Binding a Nanobody to a Clostridial Cache Domain

The site considered here, on a Cache domain-containing protein from Clostridium, mixes acidic and basic side chains with aliphatic and aromatic ones. A binder must therefore cover nonpolar surface without stranding the charges beside it. All structures and outcomes below come from a structural model and, however plausible, have not been tested by experiment.

Target sequence: MADKSGNGLNSGGQTVNISDRDYFKTAMSGTSTVSSPLTDKTTKKTLMTYSAPIKNNDQIVWVLSFARDAKEVSDKISTITFRKTVKTCLIDGNGTTIGHYDYKRVQEGENVIEIAKTNTELSELAKNFEKMKAGENGYGEYKFNGDKRVISYYSIPELNCSVGLMG

Starting nanobody: QVQLQESGGGLVQAGGSLRLSCAASGSILRLYLMGWYRQAPGKQRELVAHSYSYRSPDYADSVKGRFTISRDNAKNTVYLQMNSLKPEDTAVYYCNAKEYNPYDKNEDYWGQGTQVTVSS

The predicted pose of the binder on its target:
């Protein structure tokens, strides 16, 4: 938890200043958010940070923040399947993969929309990811290597992210 | 599939420079990640540099400021410019590339490696 100047305590009780972090700045504007995964140099874990403003009389007085191991997030979303062949992914508001059964994609900050700019076989998939990034709920088709596939997608606006179910 | 062939390794004195090349058998436009790894005798393979199609390259801390990765799409080649070489840079250097796969794990391609030896 941090004050409005970004001064707070980490989980080990040490003072830190987080005023320069994007997630702190967003929370100070009144919006809850989930950060893109960042690798902590000390633990070597990839972390996702949830941040929310704490208000008193419509004034933001504190920022609540906590970090989750991005591997734990990916493991949990991997249990969300409708069939054995359906794969689950989670993207943030920039289209960056923040949860995936293939965890290396999270570590690499994979972005299908950006990859498709130089790989035209991904054009249809990227159109679906653009709709996810825009916060839409829906269903779409895409073709890759001659195979027609489907993706269902659902926005989680509180977290500024979207779930994709790829079949 | 994509075949990767490294070249440009060799023996060099400390403080010297080498440029490694990794030629692909086809277009590198589909390879969203290309990079260099190295393995010294008795050590695990470690990342040296990544070149992404969609963001700035990244580097291992031990080589930042000395090594530069780049792509030449017309030649289907990725380069590693290695400056200010040190004896601890001695290793076999491997080219790696990845191609997106929406169904399964991303495709992963490796070269056979090129030896770099830095004498003191």
């Amino acid at each position: 938890m941090a004050d409005k100047s970004g001064n707070g305590l980490n989980s080990g009780g040490q003072t830190v200043n987080i005023s320069d972090r994007d997630y702190f700045k967003t929370a100070m504007s009144g919006t809850s958010t989930v950060s893109s995964p960042l690798t902590d140099k000390t633990t070597k874990k990839t972390l996702m940070t949830y941040s929310a403003p704490i208000k008193n009389n419509d004034q933001i007085v504190w920022v609540l923040s906590f970090a989750r191991d991005a591997k734990e997030v990916s493991d949990k979303i991997s249990t969300i399947t409708f069939r054995k062949t359906v794969k689950t992914c989670l993207i943030d508001g920039n289209g960056t993969t923040i949860g995936h059964y293939d965890y290396k994609r999270v570590q690499e900050g994979e972005n299908v929309i950006e990859i498709a700019k130089t790989n035209t076989e991904l054009s249809e998939l990227a159109k679906n990811f653009e709709k996810m990034k825009a916060g839409e709920n829906g269903y779409g088709e895409y073709k890759f290597n001659g195979d027609k596939r489907v993706i269902s997608y659902y926005s989680i606006p509180e977290l500024n992210c979207s779930v994709g179910l790829m079949g | 599939q994509v075949q990767l062939q490294e070249s440009g390794g060799g023996l060099v004195q400390a403080g010297g420079s080498l440029r490694l090349s990794c030629a692909a058998s086809g277009s590198i436009l589909r390879l969203y990640l290309m990079g260099w790894y190295r393995q010294a005798p008795g050590k695990q393979r470690e990342l040296v540099a990544h070149s992404y199609s969609y963001r700035s390259p990244d580097y291992a801390d031990s080589v930042k400021g000395r090594f530069t990765i780049s792509r030449d799409n017309a030649k289907n080649t990725v380069y590693l410019q290695m400056n200010s070489l040190k004896p601890e840079d001695t290793a076999v250097y491997y080219c790696n590339a990845k191609e997106y796969n929406p169904y399964d794990k991303n495709e992963d391609y490796w070269g056979q490696g090129t030896q770099v030896t830095v004498s003191s």

Residues are numbered sequentially along each chain, not by an antibody scheme. Substitutions are always in the binder, and each design is built on and compared with the template, the best sequence so far.

1. R30S+Y54G alters CDR1 and CDR2. Binder Arg30 lies against target Asn119 and pairs with Glu121, while binder Tyr54 hydrogen-bonds to the target's Glu108 backbone and covers Gly109, Glu110, Glu114 and Ile115. Predicted affinity falls sharply, and the template stays. No reliable pose emerges, plausibly because such small replacements supply neither the charge nor the ring surface.

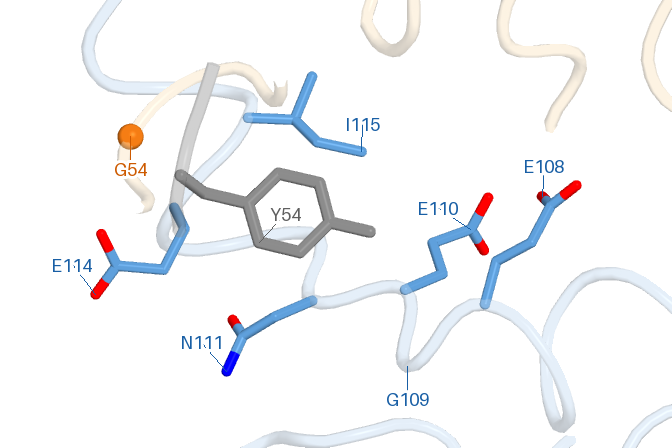
Y54G beside target Glu108, Glu110, Glu114 and Ile115, with the old side chain gray, the new residue orange and the target blue. Dashes in these pictures mark polar contacts in a single prediction; only those that persist from model to model count as bonds in the text.

2. E99K+N101V+D104G lies in CDR3. Binder Glu99 has no steady partner, while binder Asn101 and Asp104 make backbone hydrogen bonds to target Arg105, Asp104 also to target Tyr101. The predicted effect is positive, and this becomes the template. Those bonds survive and Lys99 is still unpaired; in CDR1, Arg30 engages the target more closely as Leu29 loses its bond to target Thr118. Shedding negative charge near a glutamate-rich surface may help, though no substitution can be credited individually.

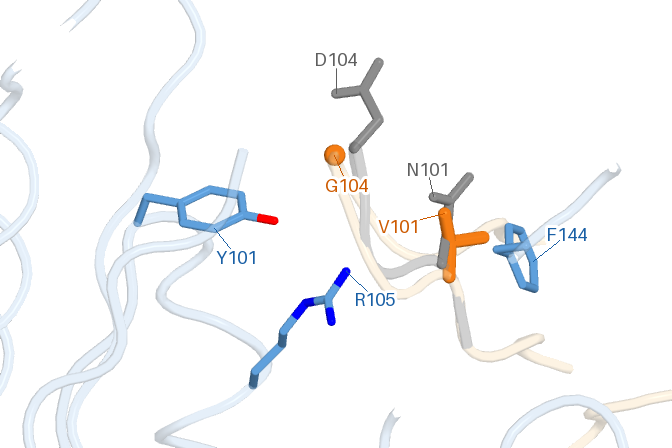
D104G and N101V with target Tyr101, Arg105 and Phe144.

3. L31F+Y32M changes neighbours in CDR1. Binder Leu31 makes no lasting contact, whereas Tyr32 hydrogen-bonds to target Glu108 and rests on it and Ile115. Predicted affinity rises, and both substitutions are carried forward. Phe31 also lacks a steady partner, Met32 lies on target Glu110 and Ile115, and binder Lys99 takes over the salt bridge to target Glu121 from Arg30. The hydroxyl at position 32 appears dispensable, perhaps because flexible methionine suits the nonpolar surface.

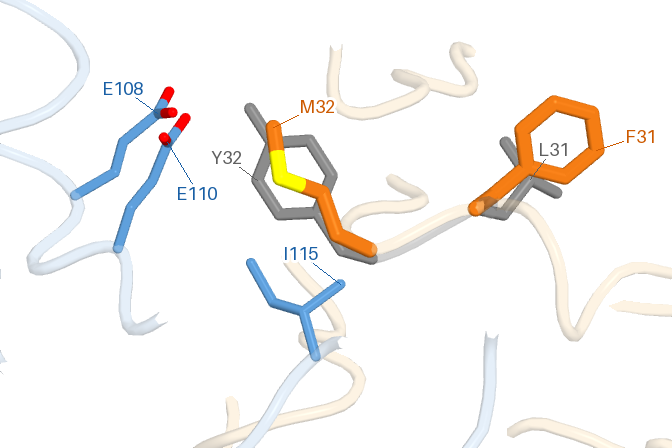
Y32M and L31F with target Glu108, Glu110 and Ile115.

4. R30D+Y100F+Y103F introduces an acid and removes two hydroxyls. Binder Arg30 now only grazes target Asn119; Tyr100 sits against target Glu110, Val112, Ile115, Leu122 and Leu125, and Tyr103 against target Lys87 and Arg149. The predicted effect is negative, so the template is kept. Phe100 loses Leu125, and Phe103 shifts toward target Cys89, Ile151 and Met166, making backbone bonds to target Lys87 and Tyr101. The bridge from binder Lys99 to target Glu121 also disappears, possibly disturbed by the added acid.

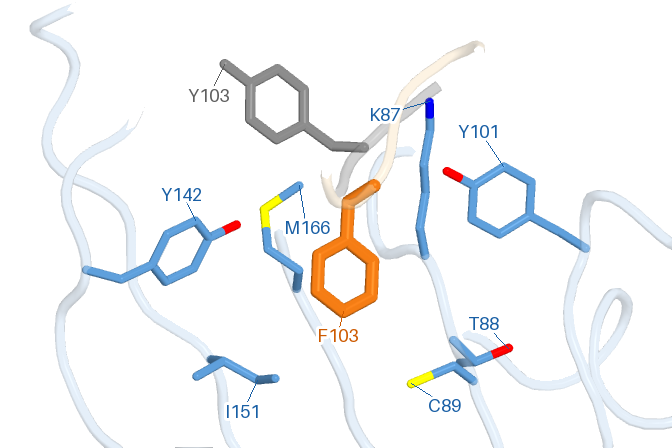
Y103F among target Lys87, Cys89, Tyr101, Ile151 and Met166.

5. S53G+Y54H acts on CDR2, where Ser53 brushes target Ile115 and Thr118 and Tyr54 spans the stretch from target Glu108 to Ile115. Predicted affinity drops steeply, and neither substitution is kept. His54 retains only Glu114 and Ile115, suggesting that its shorter side chain cannot reach the Glu108 backbone. Glycine may also loosen the loop.

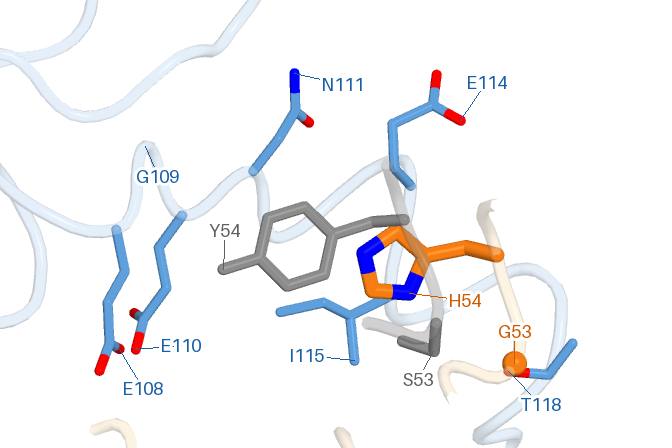
Y54H and S53G near target Glu108, Glu114, Ile115 and Thr118.

6. L33Y+V101W enlarges binder Leu33, which touches target Glu108, and Val101, which bonds to target Arg105 through the backbone. The predicted effect is strongly negative, leaving the template unchanged. Tyr33 gains a hydrogen bond to Glu108 and Trp101 reaches target Phe144 and Asn145, but binder Tyr54 loses its bond to the Glu108 backbone and its contact with Gly109. The added bulk may displace a more valuable interaction than it creates.

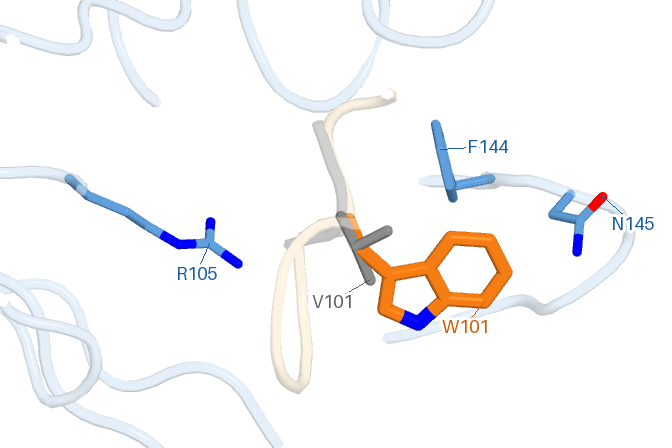
V101W with target Arg105, Phe144 and Asn145.

7. Y100R+V101T replaces binder Tyr100, seated on target Val112, Ile115, Leu122 and Leu125, and Val101, backbone-bonded to target Arg105. A large fall in predicted affinity follows, and the design is set aside. The model cannot place the binder with confidence. Threonine resembles valine in shape, so the likelier cause is a charged arginine facing an aliphatic patch.

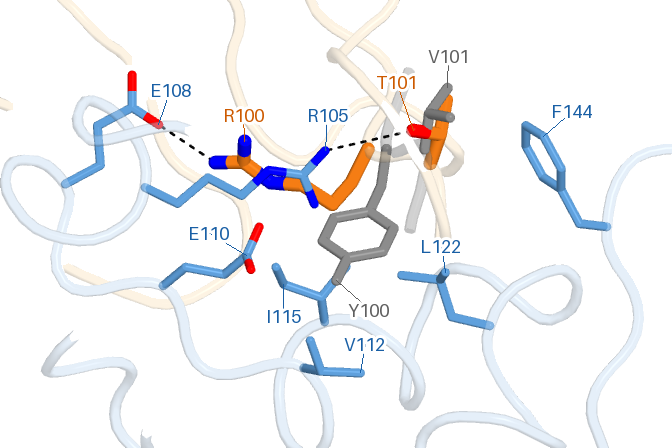
Y100R and V101T with target Arg105, Glu110, Val112, Ile115 and Leu122.

8. L29I+Y54T+Y103K involves all three loops. Binder Leu29 contacts target Thr118, Tyr54 holds the target's Glu108 backbone, and Tyr103 lies against target Lys87 and Arg149. The predicted effect is heavily negative, and the template stands. No dependable pose is found. Threonine probably lacks the reach of Tyr54, and lysine may be repelled by the basic residues around position 103.

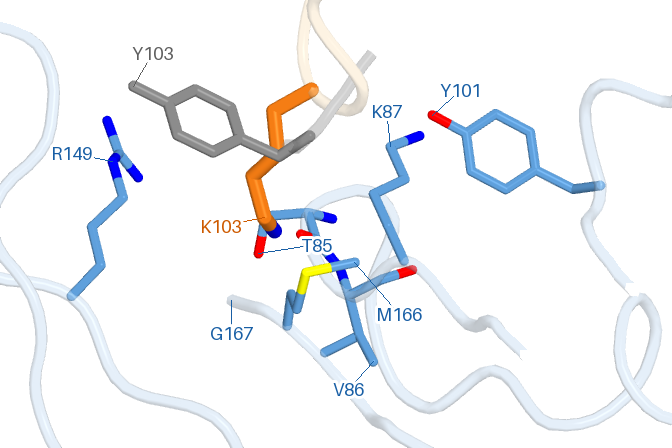
Y103K, laid onto the template's pose, near target Thr85, Lys87, Arg149 and Met166.

9. R30K+K98R exchanges basic residues. Binder Arg30 has only a glancing contact with target Asn119, and Lys98 forms a salt bridge with target Glu108. Predicted affinity rises, making this the new template. Lys30 makes a backbone hydrogen bond to Asn119, Arg98 keeps the bridge despite lying near target Lys104, and binder Pro102 gains target Leu122. With charge conserved, the benefit may come from a finer fit of the loops.

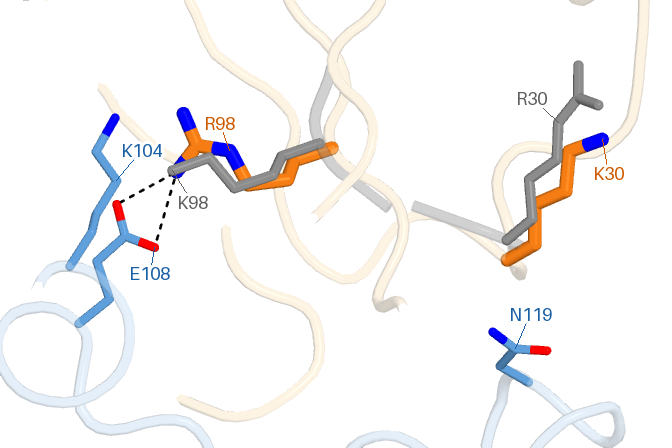
K98R and R30K with target Lys104, Glu108 and Asn119.

10. K105N+N106D makes CDR3 more acidic. Binder Lys105 pairs with target Asp102, and Asn106 hydrogen-bonds to target Arg105 and Glu110. Predicted affinity falls a long way, so the template is retained. Asn105 finds no steady partner, and Asp106 bridges to target Arg105 but sits near target Asp102; packing by binder Met32, Tyr100 and Pro102 also thins. A neutral amide probably suits this mixture of charges better than an acid.

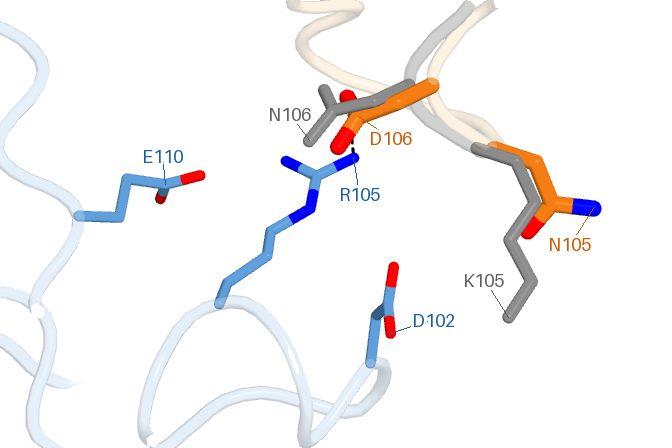
N106D and K105N with target Asp102, Arg105 and Glu110.

11. V101N+Y103F restores the starting asparagine and removes a hydroxyl. Binder Val101 is backbone-bonded to target Arg105, while Tyr103 now hydrogen-bonds to the target's Thr85 backbone and contacts Lys87, Arg149, Met166 and Gly167. The predicted effect is negative, and the design is not adopted. Asn101 keeps the backbone bond, but Phe103 loses Thr85 and moves toward target Tyr142 and Phe144. Phenylalanine settles differently here than in design 4, suggesting that the hydroxyl helps to locate the ring.

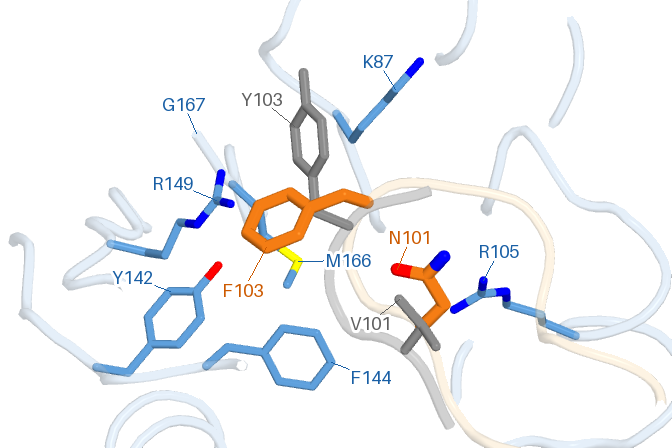
Y103F and V101N with target Arg105, Tyr142, Phe144 and Arg149.

12. Y54F+Y103R+G104F replaces binder Tyr54 and Tyr103, bonded to the target backbone at Glu108 and Thr85 respectively, and Gly104, backbone-bonded to target Tyr101 and Arg105. Predicted affinity declines severely, and the template remains. The pose is too uncertain to interpret. A missing hydroxyl, a positive charge beside target Lys87 and Arg149, and crowding at position 104 could each contribute.

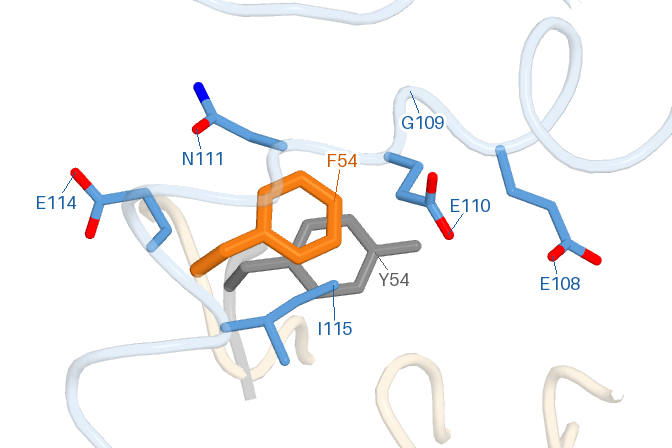
Y54F beside target Glu108, Glu110, Glu114 and Ile115.

13. Y54R+G104I+K105Y changes binder Tyr54 on the target's Glu108 loop, Gly104 beside target Tyr101 and Arg105, and Lys105 opposite target Asp102. The predicted effect is again strongly negative, and nothing is carried forward. No trustworthy binding geometry results. Arginine might seem suited to the glutamates near position 54, but any such benefit apparently cannot offset the lost ring, the lost salt bridge and the branched residue at 104 together.

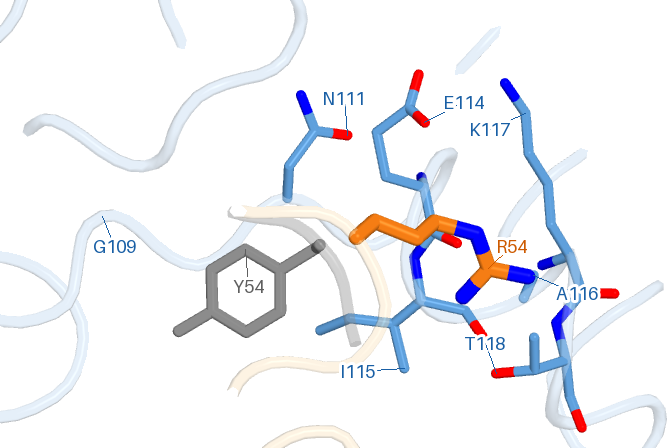
Y54R, laid onto the template's pose, near target Gly109, Glu114, Ile115 and Thr118.

14. G104Q+N106W enlarges binder Gly104, bonded to target Tyr101 and Arg105, and Asn106, bonded to target Arg105 and Glu110. The template is kept, as predicted affinity falls markedly. Gln104 loses the bond to target Tyr101, which passes to binder Lys105, and Trp106 replaces hydrogen bonds with packing. CDR1 also loses its hold on target Thr118 and Asn119, so the bulk may lever the binder out of position.

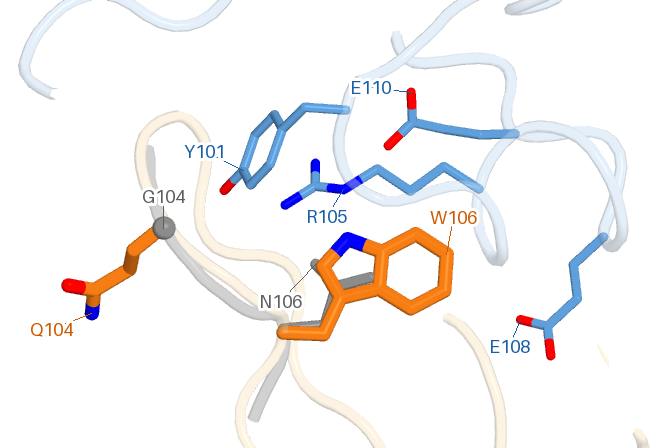
N106W and G104Q with target Tyr101, Arg105, Glu108 and Glu110.

15. Y100L+P102E alters binder Tyr100, on the target's aliphatic patch, and Pro102, which lies against target Leu122, Leu125, Tyr142 and Phe144. The predicted effect is negative and large, and the template holds. Leu100 touches only Glu110 and Leu122, while Glu102 bonds to Tyr142 and pairs with target Arg149 but leaves both leucines. The new polar interactions seem a poor return for the nonpolar surface given up.

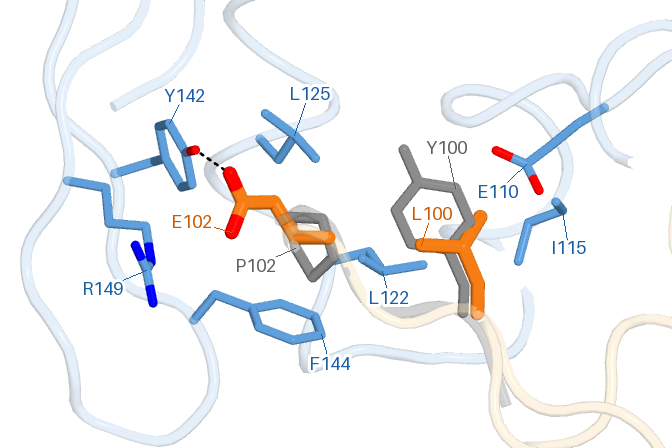
P102E and Y100L with target Leu122, Leu125, Tyr142, Phe144 and Arg149.

16. S53R+Y54F changes binder Ser53, in light contact with target Ile115 and Thr118, and Tyr54, bonded to the target's Glu108 backbone. Predicted affinity falls greatly, and the design is discarded. The binder shifts: Arg53 hydrogen-bonds to Thr118, CDR1 loses Thr118 and Asn119, and Phe54 keeps only Glu114 and Ile115. Either the missing hydroxyl or the intruding arginine could drive the movement.

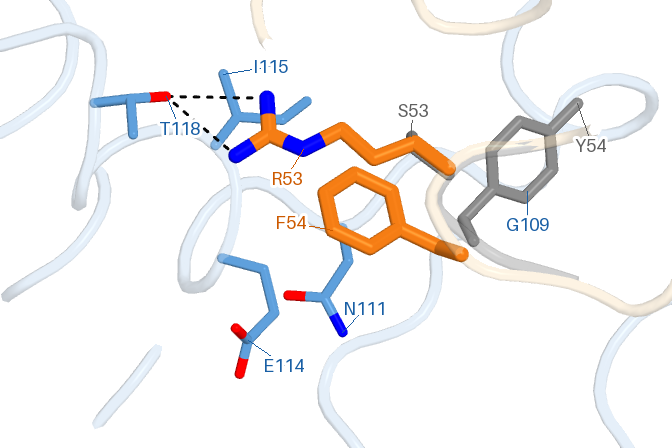
Y54F and S53R near target Glu114, Ile115 and Thr118, with the template laid onto the new pose.

Design 9 is the best overall, carrying R30K+L31F+Y32M+K98R+E99K+N101V+D104G. Its interface is modelled with confidence, and its predicted affinity is far above that of the starting nanobody.

Final sequence: QVQLQESGGGLVQAGGSLRLSCAASGSILKFMLMGWYRQAPGKQRELVAHSYSYRSPDYADSVKGRFTISRDNAKNTVYLQMNSLKPEDTAVYYCNARKYVPYGKNEDYWGQGTQVTVSS

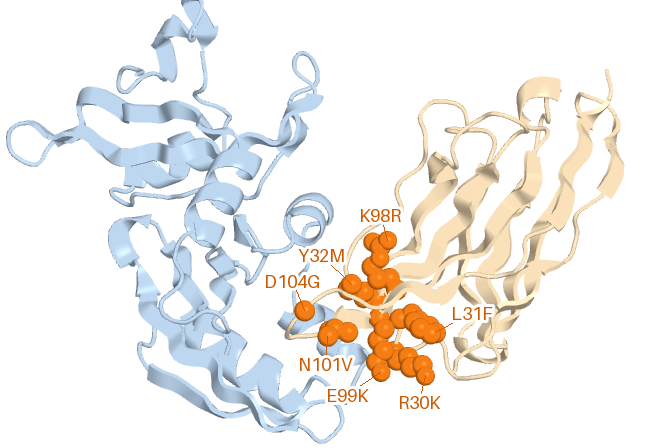
The whole final complex, with the target pale blue, the binder pale orange and side chains that differ from the start as orange spheres.

Because every design combines substitutions, the preferences at single positions remain inferences. The predictions favor an interface carried by three binder tyrosines: Tyr54 reaching the target's Glu108 backbone, Tyr100 covering the patch around target Ile115 and Leu122, and Tyr103 bonding to the backbone of target Thr85. Binder Pro102 and Met32 add nonpolar cover, while Leu29 and Lys30 hold target Thr118 and Asn119.

Around these, the predictions favor basic residues at binder positions 98, 99 and 105, facing target Glu108, Glu121 and Asp102, together with valine at 101, glycine at 104 and a neutral amide at 106. They disfavor replacing the tyrosines, even with phenylalanine, adding bulk at binder positions 33, 53, 101, 104 or 106, and placing acids at 30, 102 or 106. On this target, a new hydrogen bond or salt bridge is not expected to repay disruption of the existing packing.